A methionine on a strand of the target, an RNA-binding protein from Eubacteriales, lay amid the binding site, with exposed strand backbone and two helical leucines nearby. The binder was a 90-residue minibinder that met this surface with its second and third helices. All structures and changes in binding described here were computed, and none was checked by experiment.

Target sequence: MCESNAYLKDGDNEVMLMESVDTIEPYENGLKLMDSFGKQMFIKAKIKNMTLLNHRIILEKLPLDNL

Starting binder sequence: HAIKEILKIYRYFNEYLKEIKGKLKNGDVDEEDLKNLQEKFFLFKQAADEFLEKYFPKFSFEIRIFIASELLKIRNEFASLISLIIKELQ

Predicted starting complex, target first:
């Protein structure tokens, strides 16, 4: 499909955060994600990597989340 | 360098998308246009992924978000146009 899914990577584990991500924007010290249905999510993470062919957006927590 | 490469991707695919949008607006699309649009979409995803593999690790937090956002905008535009053209050709 032509949609991308966002995952949070924690060591060897990946947890799906949002299916069908349409947009990613900066928001304060992190990211605002929006899916195809208008659902929003805010997370203090960076984009580790991304592939369009495999429909994956991999996020990783920022060290500043502990502050 | 990375900025020149991503700008070439943006220019090539946005110019193509502008062309196909014009054809759709004028009712000039056909099955060959749909096939070409789908092929260009695959080429876009391939080119973007090659760029991301090569350069994305070198980018700052803010630049990664900017690049990801711009690539998703183009991806969304491809997907939207494919859907609209399929509907037009029914």
């Amino acid at each position: 499909m032509c949609e991308s899914n966002a995952y949070l990577k924690d060591g060897d584990n990946e947890v799906m955060l949002m299916e069908s991500v349409d947009t990613i924007e900066p928001y304060e010290n992190g990211l605002k994600l929006m899916d195809s249905f208008g659902k929003q999510m805010f997370i203090k993470a960076k984009i580790k990597n991304m592939t369009l062919l495999n429909h994956r957006i991999i996020l990783e927590k920022l060290p500043l989340d502990n502050l | 360098h990375a900025i020149k490469e991503i700008l070439k991707i943006y220019r090539y695919f946005n110019e193509y998308l502008k062309e196909i949008k014009g054809k759709l607006k004028n009712g000039d699309v056909d099955e060959e246009d749909l096939k070409n649009l789908q092929e260009k979409f695959f080429l876009f995803k391939q080119a973007a992924d090659e760029f991301l593999e090569k350069y994305f690790p070198k980018f700052s937090f803010e630049i990664r978000i900017f690049i990801a956002s711009e690539l998703l905008k183009i991806r969304n535009e491809f997907a939207s146009l494919i859907s609209l053209i399929i509907k037009e050709l029914q």

In the starting model, binder helix 2 covered target Met50, Leu52 and Leu53, while helix 3 ran along target residues Val21 to Pro26. Each variant was made from, and compared with, the best design so far, termed the incumbent.

## Variant 1

Leucine in place of Gln46 and glutamine in place of Leu52, both on binder helix 2, were predicted to impair binding. Leu46 packed against target Leu53, which Gln46 had only grazed, and Gln52 stayed against target Met50 and added a hydrogen bond to its backbone. However, binder Phe56 lost its packing with target Ile47, Lys48 and Asn49, which may have outweighed the gains.

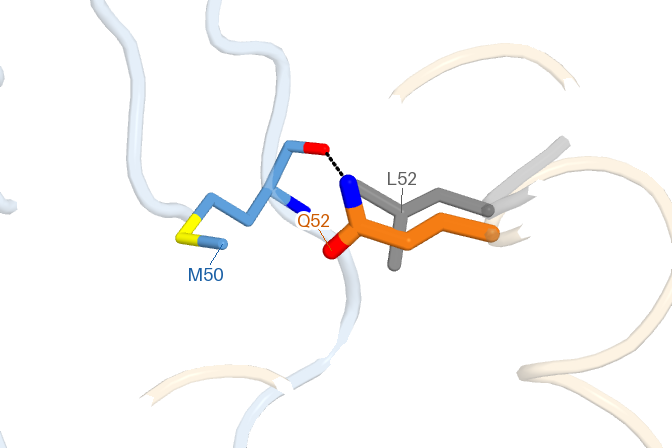
Glutamine (orange) in place of binder Leu52 (gray), with target Met50 (blue). Throughout, dashed lines are the polar contacts of just the one model drawn; only those that persist from model to model count as bonds in the text.

## Variant 2

With leucine in place of Asp49 on binder helix 2 and isoleucine in place of Asn76 on helix 3, predicted affinity decreased sharply. Asp49 had hydrogen-bonded to the backbone of target Leu52 and Leu53, and Asn76 to that of target Asp22. Hydrocarbon side chains cannot form such bonds, a plausible cause, but the variant could not be placed reliably on the target and its contacts remained unknown.

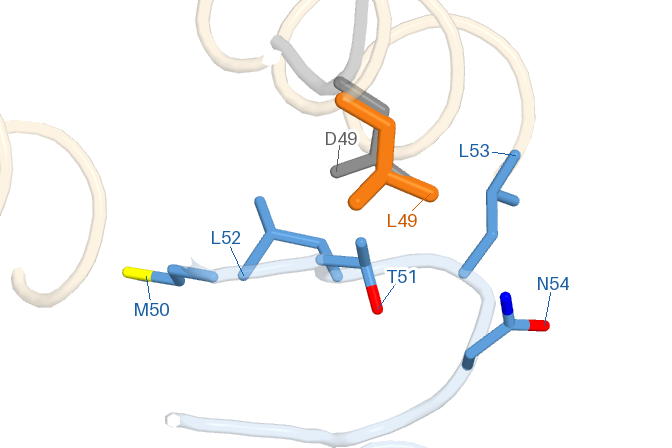
Leucine in place of binder Asp49, overlaid on the earlier design's pose beside target Met50 to Asn54.

## Variant 3

Binder helix 3 received leucine in place of both Phe61 and Ser69, a pairing predicted to destabilize the complex greatly. Phe61 had touched target Gly30, Lys46 and Leu62, whereas Leu61 reached only Lys46. Leu69 rested on target Thr23 but lacked the serine's hydrogen bond to the backbone of target Ile24. Binder Asn76 also lost its bond to target Asp22, suggesting a loosened hold along that strand.

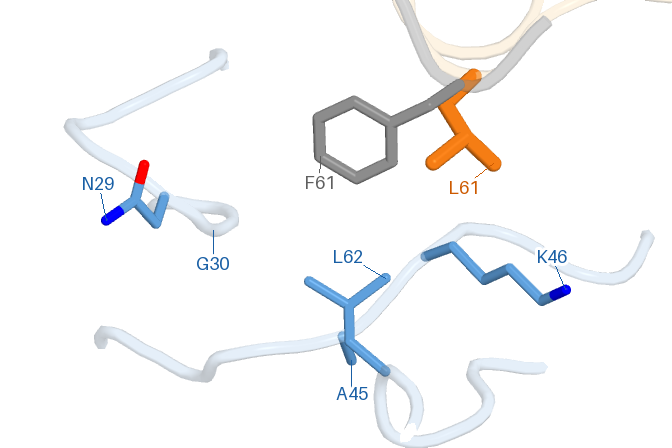
Leucine in place of binder Phe61, near target Gly30, Lys46 and Leu62.

## Variant 4

Lysine in place of Ile65 on binder helix 3 was expected to hurt binding severely. Isoleucine had packed against target Glu25, Pro26 and Leu31. Lysine kept the latter two and hydrogen-bonded to the backbone of target Gly30, which binder Phe61 no longer touched. The new bond probably could not repay the cost of bringing a charge into a largely nonpolar patch.

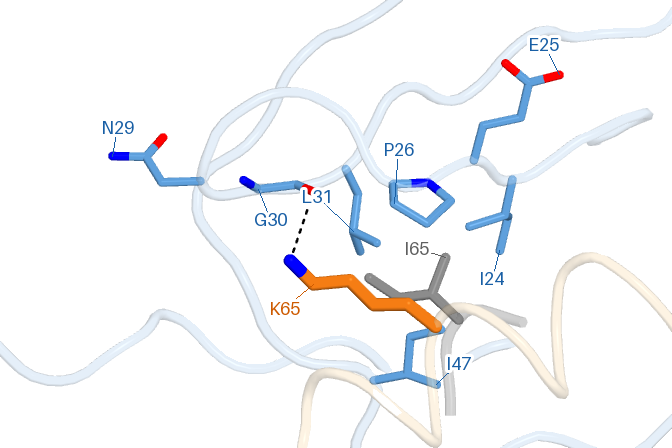
Lysine in place of binder Ile65, among target Glu25, Pro26, Gly30 and Leu31.

## Variant 5

Tyrosine in place of Phe41 on binder helix 2 left predicted affinity essentially unchanged. The ring exchanged contact with target Cys2 for packing and a hydrogen bond with target Glu3. This appeared to be an even trade, and phenylalanine was retained.

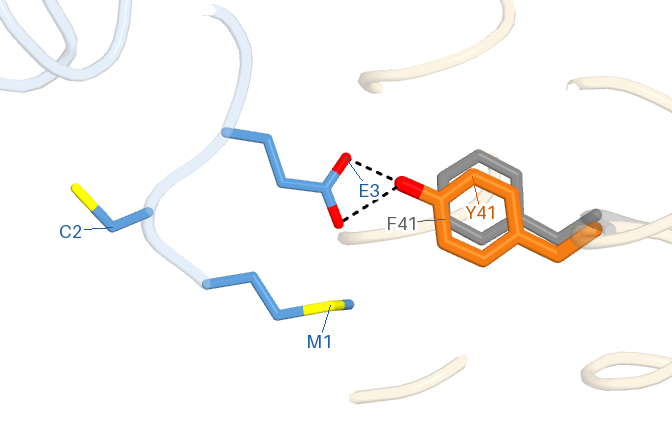
Tyrosine in place of binder Phe41, beside target Met1, Cys2 and Glu3.

## Variant 6

The variant with phenylalanine in place of Ser69 on binder helix 3 was inferior by the score. Its ring lay against target Glu25, but the hydrogen bond to the backbone of target Ile24 was gone. As with leucine in variant 3, added bulk seemed a poor replacement for a small hydroxyl able to pair with the strand.

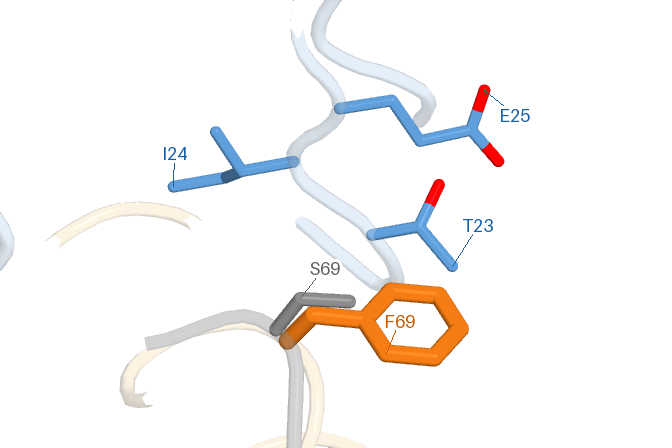
Phenylalanine in place of binder Ser69, alongside target Thr23, Ile24 and Glu25.

## Variant 7

Aspartate in place of Phe61 on binder helix 3 was predicted to be roughly neutral for binding and was not adopted. Like leucine earlier, it kept contact with target Lys46 and gave up Gly30 and Leu62. The ring therefore appeared dispensable, which cast suspicion on Leu69 in variant 3, although a negative charge near target Lys46 may have offered compensation that Leu61 could not.

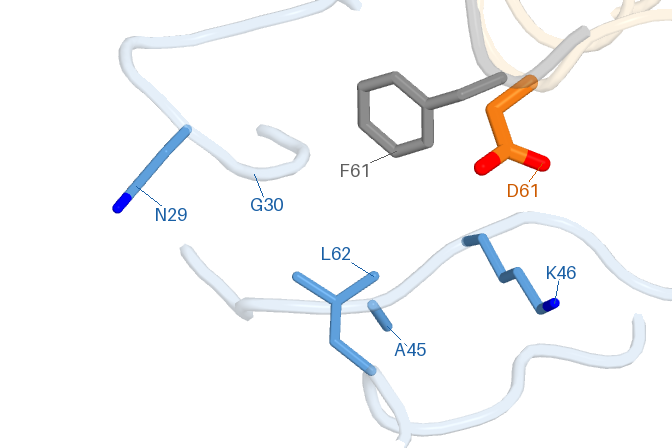
Aspartate in place of binder Phe61, with target Gly30, Lys46 and Leu62.

## Variant 8

With methionine in place of Leu52 on binder helix 2 and glutamine in place of Arg64 on helix 3, predicted affinity increased. Methionine preserved the packing against target Met50, which binder Leu71 now joined. Gln64 only brushed target Lys46 and Ile47, whereas arginine had hydrogen-bonded to the backbone of target Ile47 and Lys48. The flexible methionine may have fitted better, but the contacts did not clearly explain the gain, and neither substitution was tested alone. Both were carried forward in the new incumbent.

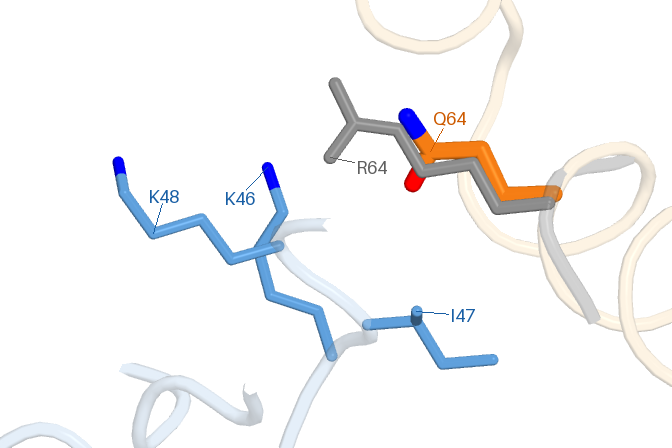
Glutamine in place of binder Arg64, next to target Lys46, Ile47 and Lys48.

## Variant 9

Arginine in place of Lys45 and tyrosine in place of Phe56, both on binder helix 2, were expected to hurt binding. Arginine covered target Leu52 and Leu53 as lysine had. Tyrosine hydrogen-bonded to the backbone of target Ile47 but no longer packed against Lys48 or Asn49. Contacts shifted elsewhere too, with binder Leu72 moving from target Met50 to Ile57, so no single cause stood out.

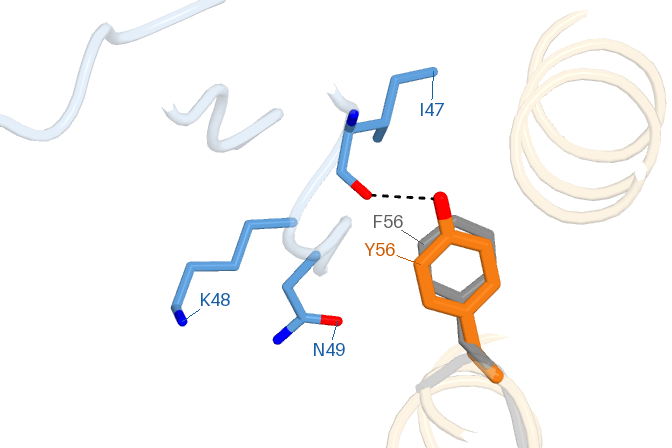
Tyrosine in place of binder Phe56, with target Ile47, Lys48 and Asn49.

## Variant 10

Aspartate in place of Arg75 on binder helix 3 was predicted to improve binding. Arginine had hydrogen-bonded to target Ser4 and to the backbone of Cys2 and Val21. Aspartate surrendered these bonds, touched target Leu52 and sat near the like charge of target Glu3, normally a liability. However, binder Lys45 gained a salt bridge with Glu3 and a hydrogen bond to the backbone of target Leu52, and binder Phe41 shifted onto Glu3. Removing the long, positive arginine may have freed Glu3 to pair with Lys45. This variant became the incumbent.

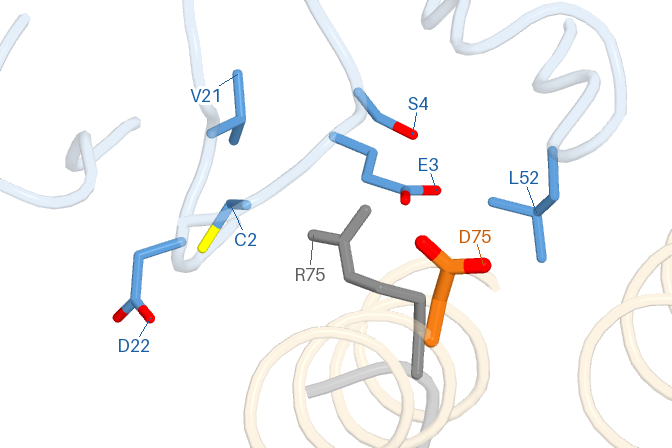
Aspartate in place of binder Arg75, amid target Cys2, Glu3, Ser4, Val21 and Leu52.

## Variant 11

Placing tyrosine in place of Ile65 on binder helix 3 decreased predicted affinity. Of the isoleucine's three target partners, Glu25, Pro26 and Leu31, the ring kept only Pro26, and new packing by binder Phe56 and Ala68 evidently did not compensate. Together with variant 4, this suggested a preference for a compact aliphatic side chain.

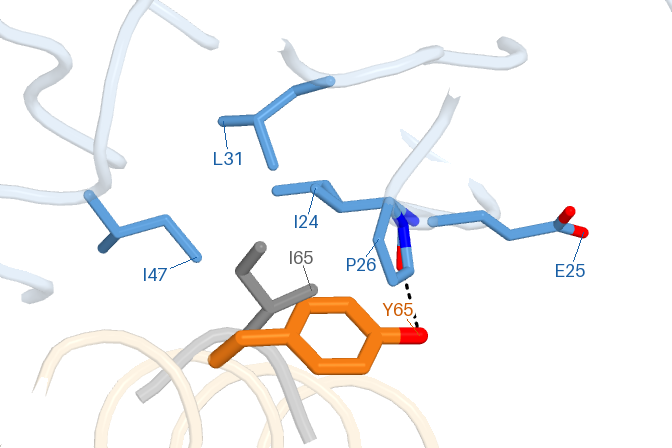
Tyrosine in place of binder Ile65, near target Glu25, Pro26 and Leu31.

## Variant 12

Tyrosine in place of Leu24 on binder helix 1, combined with glutamine in place of Lys45 on helix 2, was predicted to destabilize the complex. Binder position 24 made no lasting target contact in either form. Gln45 preserved the lysine's packing and backbone hydrogen bond but lacked its salt bridge with target Glu3. The lost charge pair was the likelier cause, although an effect of Tyr24 on the binder's fold could not be excluded.

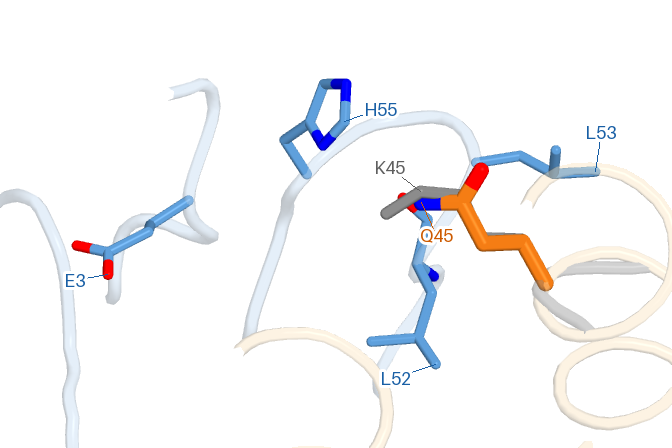
Glutamine in place of binder Lys45, with target Glu3, Leu52 and Leu53.

## Variant 13

A binder carrying tyrosine in place of Phe56 on helix 2 and asparagine in place of Asp75 on helix 3 was inferior by the score. Tyr56 again bonded to the backbone of target Ile47. Asn75 removed the like-charge pairing and hydrogen-bonded to the backbone of target Cys2, as arginine once had, while binder Lys45 lost its salt bridge and backbone bond. This fitted the idea that engaging Cys2 from position 75 competed with the Lys45 interactions, though Tyr56 may also have contributed.

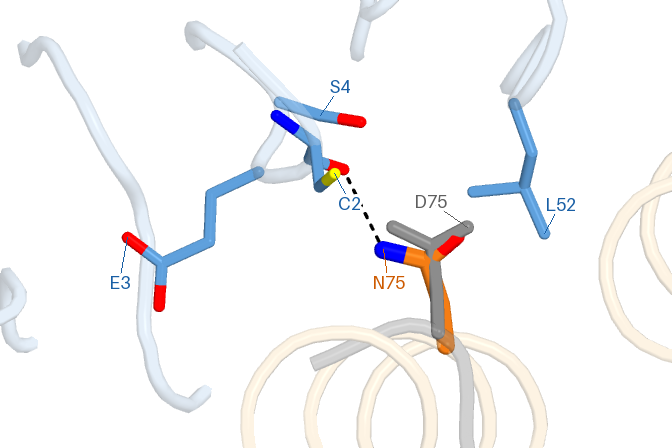
Asparagine in place of binder Asp75, beside target Cys2, Glu3, Ser4 and Leu52.

## Variant 14

Asparagine in place of Met52 on binder helix 2 and glycine in place of Ala79 on helix 3 together impaired predicted binding. The short, polar asparagine scarcely reached target Met50, and glycine lost the alanine's contact with target Glu3. The salt bridge from binder Lys45 also disappeared. Reduced packing at either position, or glycine's low helix propensity, could have been responsible.

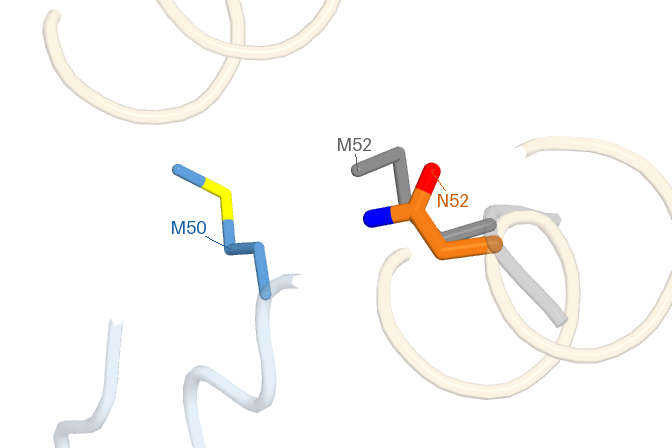
Asparagine in place of binder Met52, with target Met50.

## Variant 15

With valine in place of Lys45 on binder helix 2 and leucine in place of Phe61 on helix 3, predicted affinity decreased steeply. Valine still touched target Leu52 and Leu53 but formed neither the salt bridge nor the backbone bond, and binder Phe42 and Asp49 lost their packing against Leu53. Leu61 again reached only target Lys46. Valine, which suits helices poorly, may have unsettled its neighbors, but a cost from Leu61 remained possible.

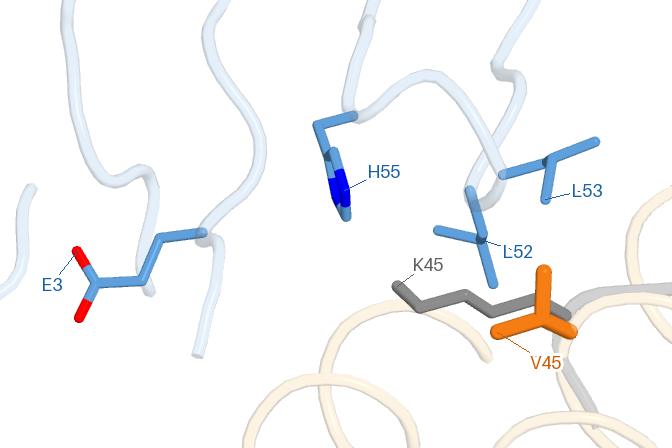
Valine in place of binder Lys45, near target Glu3, Leu52 and Leu53.

## Variant 16

Alanine in place of Phe56 on binder helix 2 was predicted to destabilize the complex substantially. The ring had rested on target Ile47, whereas alanine made no persistent target contact. Binder Gln64 picked up packing and a backbone hydrogen bond with Ile47, but these apparently could not replace a large nonpolar surface.

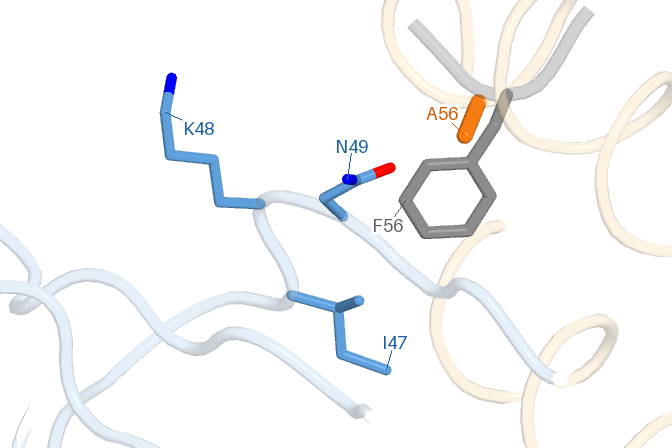
Alanine in place of binder Phe56, alongside target Ile47, Lys48 and Asn49.

## Variant 17

Aspartate in place of Ala79 on binder helix 3 was expected to hurt binding greatly. Alanine had lain against target Glu3, whereas aspartate touched target Met1. Glu3 lost its contacts with binder Phe41 and Lys45, and Lys45 also lost its bond to the backbone of target Leu52. A second carboxylate beside binder Asp75 probably repelled Glu3 and broke up this network.

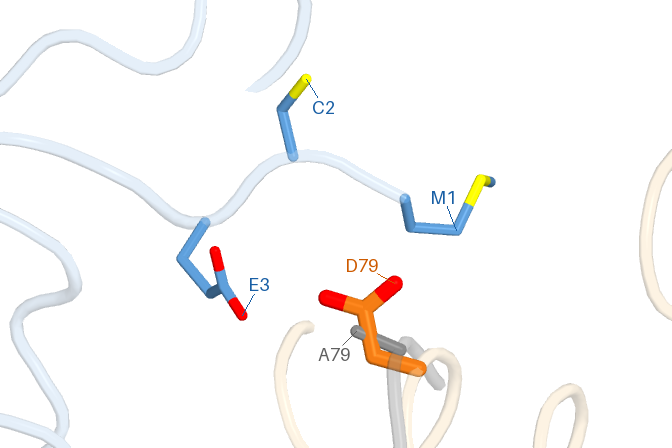
Aspartate in place of binder Ala79, with target Met1, Cys2 and Glu3.

## Final design

The best design overall was variant 10, with methionine in place of binder Leu52, glutamine in place of Arg64 and aspartate in place of Arg75. It was far superior to the starting design by the score, and its interface was predicted with confidence.

Final binder sequence: HAIKEILKIYRYFNEYLKEIKGKLKNGDVDEEDLKNLQEKFFLFKQAADEFMEKYFPKFSFEIQIFIASELLKIDNEFASLISLIIKELQ

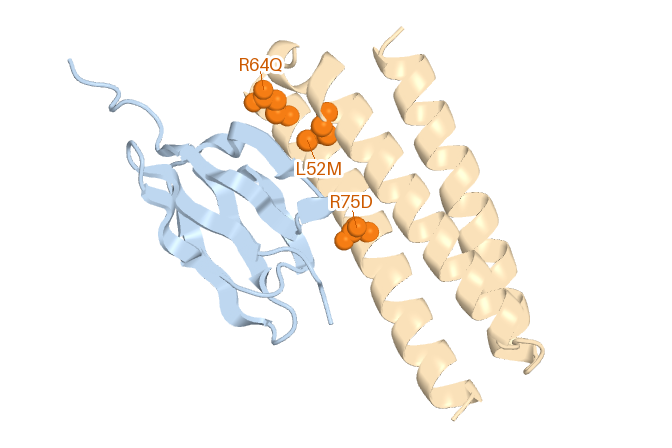
The final complex, with the target in pale blue, the binder in pale orange and the substituted binder side chains Met52, Gln64 and Asp75 as orange spheres.

## What the predictions favored

The predictions favored nonpolar packing from an aromatic Phe56 on target Ile47, a compact Ile65 against target Pro26 and Leu31, and a hydrophobic residue at binder position 52 on target Met50, with methionine doing best when accompanied by Gln64. They also favored small polar side chains that bonded to target backbone, namely binder Ser69 and the jointly tested Asp49 and Asn76. Around target Glu3, the preferred binder arrangement was lysine at 45, aspartate at 75 and alanine at 79. Binder position 41 tolerated tyrosine, and position 61 tolerated aspartate.

Disfavored changes to the binder included hydrophobic replacements for the backbone-bonding residues, lysine or tyrosine at 65, loss of the ring at 56 and an acid at 79. Every variant that broke the salt bridge to target Glu3 had lower predicted affinity, and an added hydrogen bond did not by itself signal improvement when surrounding packing was lost.